# Antibody Fv mutations against bacterial small ribosomal subunit protein uS11

Target, uS11: MESGHVYVQASYNNTLITVTDASGNVITWASAGSLGFSGPKKATPFAAQKVTAVVLEKIQKTGPFQLHVVVKGVGSGRDSVIRTLSGAQGFTVASLRDATPIPHNGPRPPKPRRV

Starting Fv, numbered sequentially along each chain: VH: EVQLVESGGGLVQPGGSLRLSCAASGFTFEYNAMNWVRQAPGKGLEWVGEIRDARDKYTTHYAESVKGRFTISRDDSKNSLYLQMNSLKTEDTAVYYCARSRLLPFFDVIIGNYLDPWGQGTTVTVSS VL: DIVMTQTPLSLSVTPGQPASISCKSSQSLLYSDGKTGLNWVLQKPGQSPQRLIYEASKRASGVPDRFSGSGSGTDFTLKISRVEAEDVGVYYCMQVYEGITFGQGTKLEIK

Folding the sequences together gives this model.
């Protein structure tokens, strides 16, 4: 596949990267937690670089190779992910967008009953 | 092709328990949220609940009508979704469907893939 | 819970004529990014439900262009410009904003 999306969640607590094809099907993901980092180390530039490298290796044969990057958060790993993606041989960062905070990942649960 | 096949329906007495299964194929099950939806005889559709994927730590949510009595679980290694139904009531009589929802981070451009596809359903009858 | 109210609950249409189904939600379904958490689902006789319209107005793959959805906030409409025999079934609006809830359904029949 040639084109796809890279969603980067760079929080103060973690770095999480999800890769999708152009239709939004998840191809792979990785997080600092899933790689064994713990506590404050999950949000470091070093952890973010490692997460990014793992994701790039997982897609290096299949793609996507043209990456539409969407970034959320102000964690210290944010710039590390962007730099690592931009410098990755065989990949092109075709676009970069800073996401407006979205209050839900899908529908919220029904409100708790009161009274 | 994407397929969802429910099983485990049957006749059960009020107060009883039943466990439904949904076997998935044709997509990467572990990257998708899964849902149960039911339809009582001659009635409309009612969402029962959902289970998210590993990125959301398999979080579950339930309709108020089943909360505390039903438990949704999944086994990604078996591409399987489950519904454990306890303390069954006659109003739980329905055809039960499983359905896939594709969740994207940040509700990006493809949020409309909720409940697609649906399985063919399995019938649960709760009566004395 | 968000209550979804459909009108009419039953609709009998001569083939080739238009049909219109209204759906109203008890609260806004508008997300902060401008997307609308409203889908339409069709259940044909003897079949499982299938997706028809998503994000209030976008047709699912394989859905004919005689189907169109419109509306925002709390008021939504599904229109069929020319009803065909294959369009019979029960149409549900479905909100995907807070939990998931369905309208009561609108049964479409051919006269």

All structures and outcomes here were computed predictions, and no affinity was measured.

## Trial 1: heavy-chain D108R / light-chain Y97R

Heavy-chain D108, in CDR-H3, hydrogen-bonded to target Y7 and formed a salt bridge with target R97. Light-chain Y97, in CDR-L3, shared a backbone hydrogen bond with target R108. Changing both to arginine was predicted to destabilize the complex, so the starting Fv remained the parent sequence.

The variant could not be placed reliably. Reversing the charge beside target R97 may have caused repulsion, although neither mutation was tested alone.

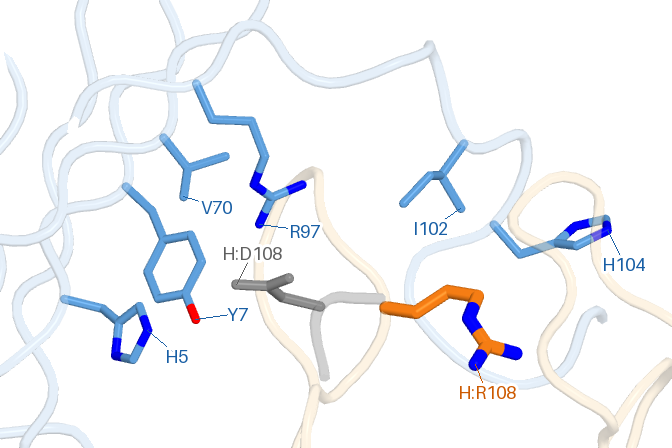
Heavy-chain D108R overlaid on the parent pose, with the old side chain gray, the new one orange and target residues including Y7 and R97 blue. The close-ups each come from a single predicted structure, whose polar contacts are dashed; the description keeps to bonds found in a majority of the models.

## Trial 2: heavy-chain L104I

Heavy-chain L104, in CDR-H3, rested against target G24. With isoleucine there, the design outperformed the start in silico and became the parent sequence.

I104 packed against target Y7 and T18, suggesting that its β-branched shape suited these strands. Nearby, heavy-chain F107 traded target I102 for Q9, heavy-chain P105 left target T18, and heavy-chain R52 lost a hydrogen bond to the backbone of target P107.

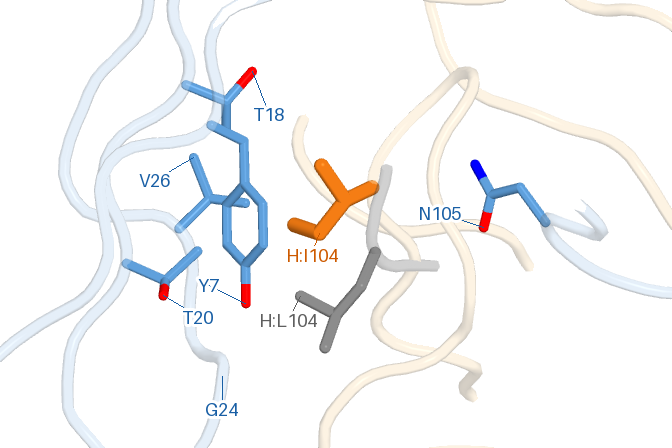
Heavy-chain L104I with target Y7, T18 and G24.

## Trial 3: heavy-chain F106V

The ring of heavy-chain F106, in CDR-H3, lay against target Q9 and L16. Its valine replacement underperformed in silico and was dropped.

No dependable binding orientation emerged. Valine was probably too short to cover the strand surface that the ring had spanned.

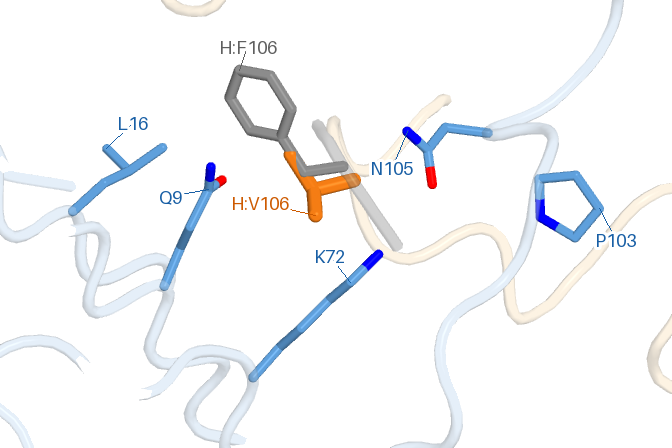
Heavy-chain F106V with target Q9, L16 and K72.

## Trial 4: heavy-chain R102G

This mutation removed a CDR-H3 side chain that touched and hydrogen-bonded to target N25. Predicted stability was about the same, and the parent sequence was kept.

G102 only grazed target G24 and V26, but the pose shifted. Heavy-chain Y31, R100 and N113 gained hydrogen bonds to target T28, N25 and the G24 backbone, respectively, which may have compensated for the missing arginine.

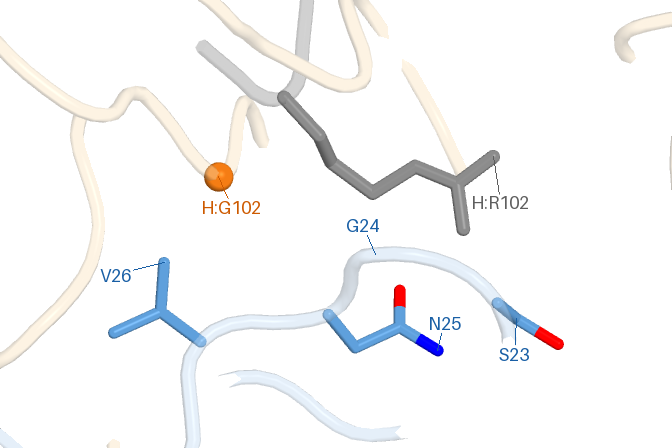
Heavy-chain R102G with target S23, G24, N25 and V26.

## Trial 5: heavy-chain D56N

Heavy-chain D56, in CDR-H2, had no persistent contact with the target. Converting its carboxylate to an amide was predicted to destabilize the complex greatly, and D56 stayed.

The variant had no reliable pose, and direct contacts did not explain the loss. The charge may have helped to organize CDR-H2.

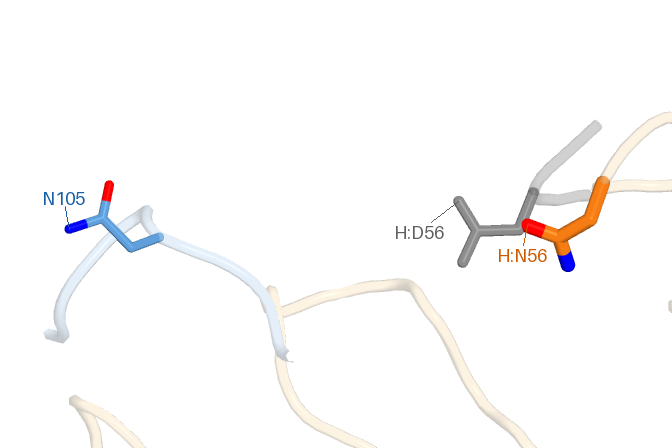
Heavy-chain D56N with target N105.

## Trial 6: heavy-chain R52Y/P105S

In the parent sequence, neither heavy-chain R52 in CDR-H2 nor P105 in CDR-H3 touched the target consistently. The double mutant underperformed in silico and was set aside.

Its placement was uncertain. Losing proline could have loosened CDR-H3, or tyrosine could have disturbed CDR-H2, but the trial did not separate these possibilities.

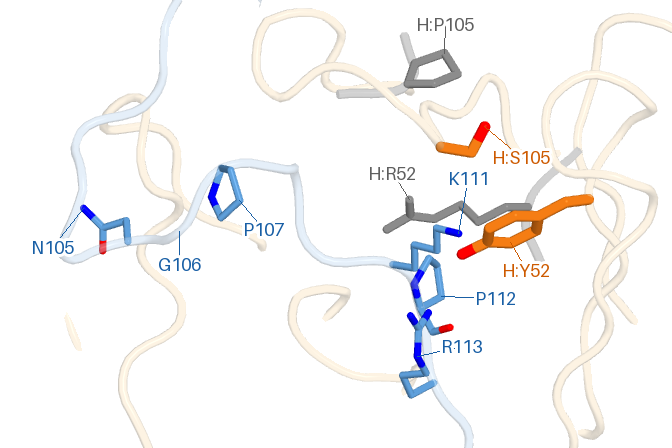
Heavy-chain R52Y/P105S with target N105, G106 and P107.

## Trial 7: heavy-chain Y31M/N113L

Heavy-chain Y31, in CDR-H1, packed against target V26, I27 and W29, while heavy-chain N113, in CDR-H3, brushed target S23 and G24. A large destabilization was predicted for the pair of mutations, and neither was kept.

No trustworthy pose was found. Flexible methionine may have been a poor substitute for a flat ring on this hydrophobic patch, though N113L could also have contributed.

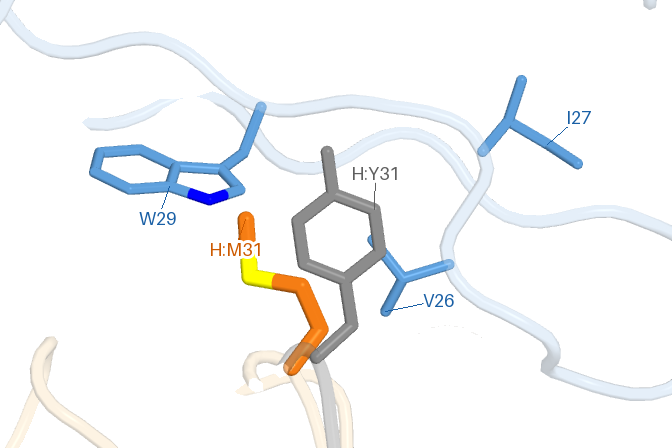
Heavy-chain Y31M overlaid on the parent pose, with target V26, I27 and W29.

## Trial 8: heavy-chain F106S/D108L

Within CDR-H3, heavy-chain F106 covered target Q9 and L16, and heavy-chain D108 now only skimmed target H104. The variant underperformed by a wide margin in silico, leaving the parent sequence in place.

Its contacts could not be assigned. As with F106V, losing the ring was a likely cause. The steeper drop could have reflected the small, polar serine, the loss of the neighboring acid, or both.

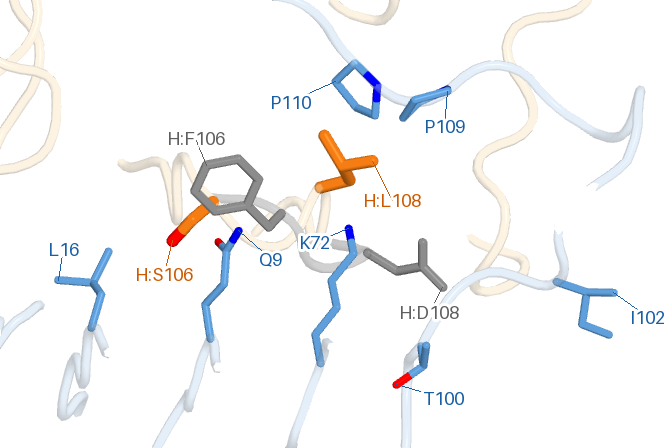
Heavy-chain F106S/D108L with target Q9, L16 and K72.

## Trial 9: heavy-chain F107N / light-chain G99P

Heavy-chain F107, in CDR-H3, lay across target Y7, V8, Q9, V70 and K72. Light-chain G99, in CDR-L3, made glancing contact with target R108. In silico, the variant roughly matched the parent sequence, which was retained.

The Fv took a different pose in which neither new residue held a target contact. That rearrangement may have offset the loss of the ring, so the tie did not show that F107 was dispensable in the parent pose.

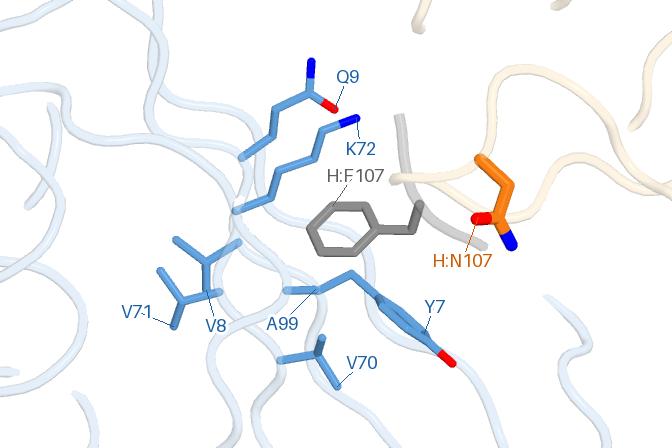
Heavy-chain F107N with target Y7, V8, Q9, V70 and K72.

## Trial 10: heavy-chain R102F/F107D

Heavy-chain R102 hydrogen-bonded to target N25, and heavy-chain F107 covered the strands around target Y7 and V70. Together, these mutations were predicted to destabilize the complex severely, and they were discarded.

The Fv found no clear orientation. Burying aspartate on the strands would probably be costly, and phenylalanine might fit poorly beside the polar target N25. Since glycine had been tolerated at heavy-chain position 102, the loss of arginine alone was an unlikely explanation.

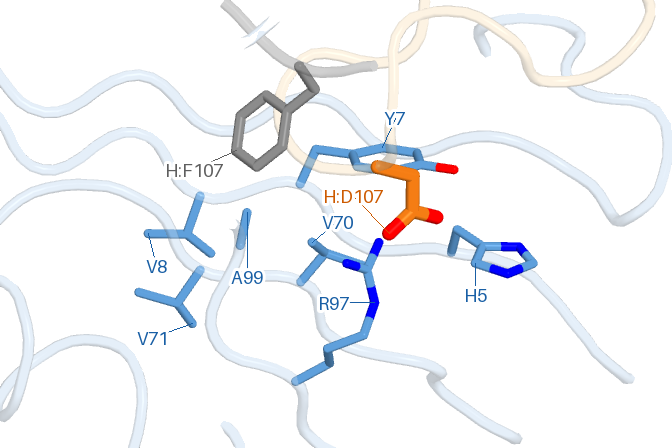
Heavy-chain F107D overlaid on the parent pose, with target Y7, V8, V70 and V71.

## Trial 11: light-chain Y97L/E98R

In CDR-L3, light-chain Y97 packed against and hydrogen-bonded to target R108, which light-chain E98 scarcely reached. This pair was predicted to stabilize the complex, and both mutations entered the parent sequence.

Neither new residue engaged the target steadily. The pose shifted, and heavy-chain R102 kept its hydrogen bond to target N25 but no longer packed against it. The contacts did not account for the gain.

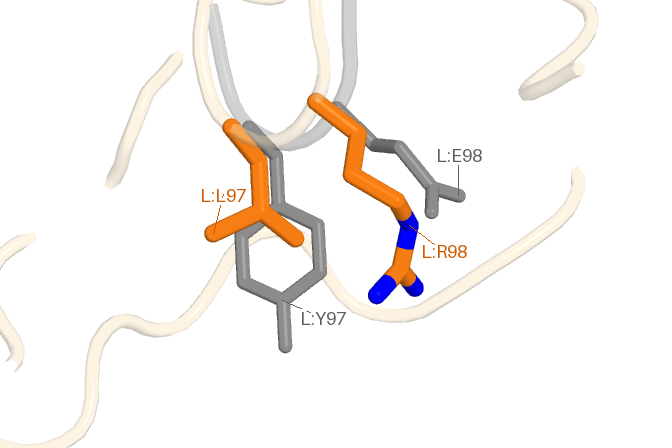
Light-chain Y97L/E98R, with the earlier Fv overlaid on the new pose and no target residue near enough to draw.

## Trial 12: heavy-chain R55N/R102F

Heavy-chain R55, in CDR-H2, lay against target L16 and W29, while heavy-chain R102 hydrogen-bonded to target N25. The double mutant strongly underperformed the new parent sequence in silico and was not retained.

It could not be positioned with confidence. Asparagine probably lacked the reach to pack against target W29. However, both trials containing R102F showed large losses, so that mutation was also suspect.

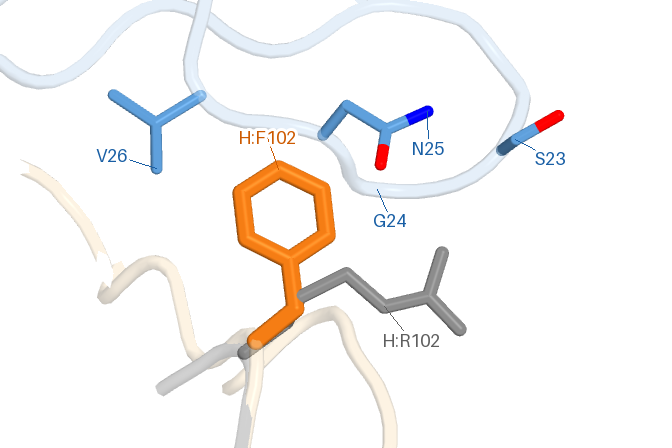
Heavy-chain R102F overlaid on the parent pose, with target S23, G24, N25 and V26.

## Trial 13: heavy-chain R55Q/I104V

These mutations shortened heavy-chain R55, which met target L16 and W29, and heavy-chain I104, which met target Y7 and T18. They were predicted to destabilize the complex sharply, so the parent sequence stood.

No convincing pose resulted. Glutamine lacks the guanidinium group that can stack on tryptophan, and valine has one carbon fewer than isoleucine. Either change could have left the strands less well covered.

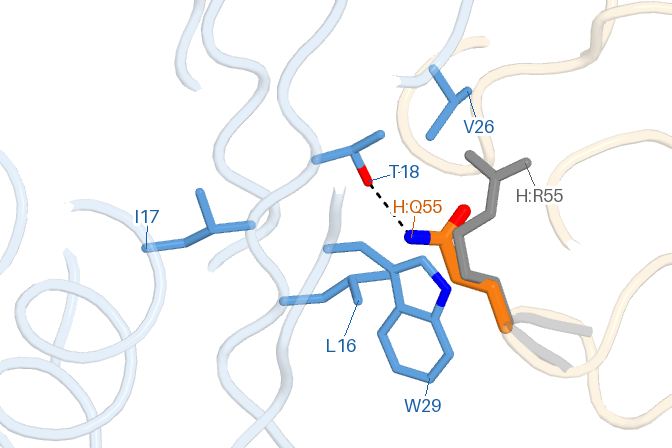
Heavy-chain R55Q with target L16, T18 and W29.

## Trial 14: heavy-chain F107V/D108T

Both CDR-H3 residues now engaged target K72, heavy-chain F107 through packing and heavy-chain D108 through a salt bridge. Their joint replacement underperformed in silico and was not carried forward.

In the shifted pose, neither new residue made a lasting contact. Heavy-chain I104 left target T18, and heavy-chain F106 lost its backbone hydrogen bond to target K72. Heavy-chain R55 gained a hydrogen bond to target T18, and heavy-chain R102 and F106 gained packing against target N25 and V8, respectively. These gains apparently did not make up for the losses around target K72.

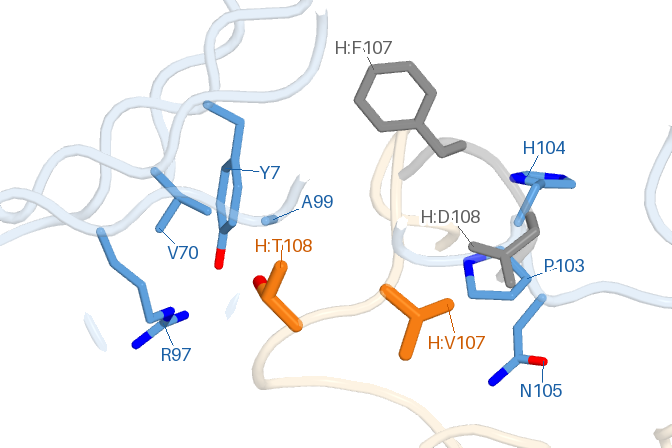
Heavy-chain F107V/D108T, with the earlier Fv overlaid on the new pose near target Y7, V70 and R97.

## Trial 15: heavy-chain L103Y / light-chain L97Y

Neither heavy-chain L103 in CDR-H3 nor light-chain L97 in CDR-L3 touched the target consistently, and the light-chain mutation restored the starting residue. With both tyrosines, the design outperformed the parent sequence in silico and replaced it.

The pose shifted, but neither tyrosine formed a stable target contact. An indirect effect on loop shape was plausible, though it could not be assigned to either mutation.

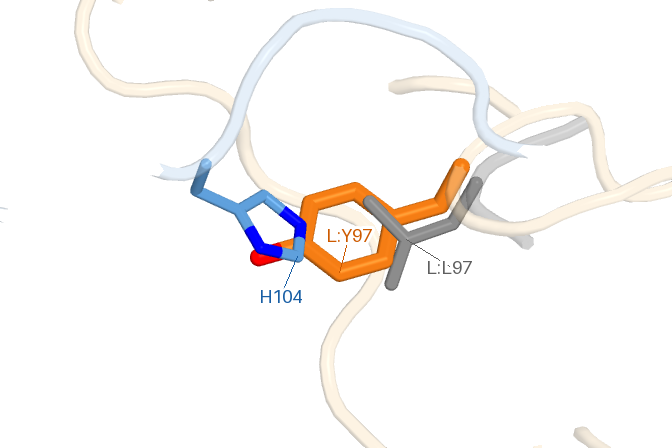
Light-chain L97Y, with the earlier Fv overlaid on the new pose and target H104 drawn.

## Trial 16: light-chain Y31E/G99Y

Light-chain Y31 in CDR-L1 and G99 in CDR-L3 both lacked steady target contacts. Mutating them was predicted to destabilize the complex, and the parent sequence was unchanged.

As the pose shifted, salt bridges formed between light-chain E31 and target R114 and between heavy-chain D108 and target K72. Light-chain Y99 found no regular partner. The added contacts did not explain the loss, but replacing glycine with a bulky ring may have strained CDR-L3.

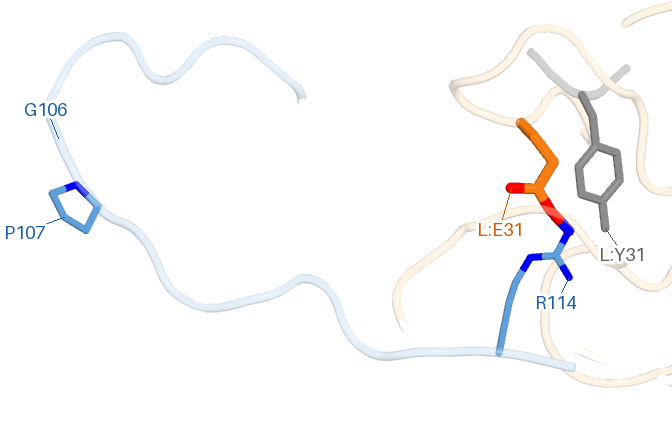
Light-chain Y31E with target G106, P107 and R114.

## Final sequence: heavy-chain L103Y/L104I and light-chain E98R

The best design came from trial 15. It far outperformed the start in silico, and its interface was predicted with moderate confidence.

Final Fv: VH: EVQLVESGGGLVQPGGSLRLSCAASGFTFEYNAMNWVRQAPGKGLEWVGEIRDARDKYTTHYAESVKGRFTISRDDSKNSLYLQMNSLKTEDTAVYYCARSRYIPFFDVIIGNYLDPWGQGTTVTVSS VL: DIVMTQTPLSLSVTPGQPASISCKSSQSLLYSDGKTGLNWVLQKPGQSPQRLIYEASKRASGVPDRFSGSGSGTDFTLKISRVEAEDVGVYYCMQVYRGITFGQGTKLEIK

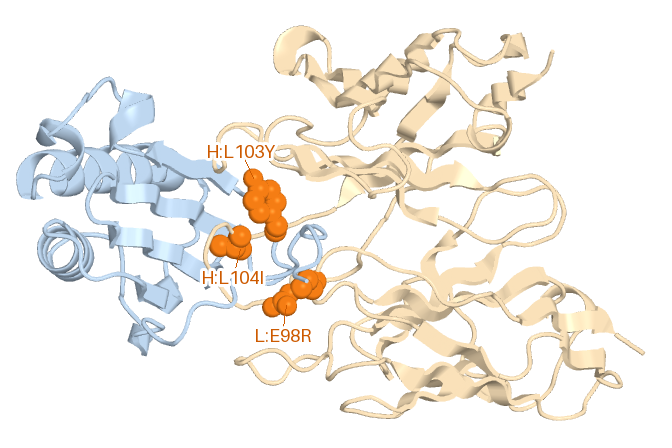
The final complex, with the target pale blue, the Fv pale orange, and heavy-chain Y103 and I104 and light-chain R98 as orange spheres.

## What the predictions favored against uS11

The predictions favored a hydrophobic CDR-H3 laid across the target's strands. Single mutations gave the clearest support to isoleucine at heavy-chain position 104, against target Y7, and phenylalanine at heavy-chain position 106, against target Q9 and L16. In the final model, heavy-chain F106 also made a backbone hydrogen bond to target K72, heavy-chain P105 met target L16, and heavy-chain F107 covered target Y7–Q9 and V70–K72. The only variant to lose F107 without a penalty took a different pose.

A second patch, around target W29, held heavy-chain Y31, A54 and R55. It appeared to prefer the aromatic ring of Y31 and the long cationic side chain of R55, although that evidence came from paired mutations. At the adjoining loop, heavy-chain I111 touched target G24, and heavy-chain R102 made a replaceable hydrogen bond to target N25. Heavy-chain Y103 and light-chain R98 accompanied gains without steady target contacts.

The predictions disfavored shrinking heavy-chain F106 or changing heavy-chain D56 to asparagine. Every pair that introduced heavy-chain R102F or replaced heavy-chain Y31, R55 or D108 also underperformed in silico, which suggested avoiding those changes as well.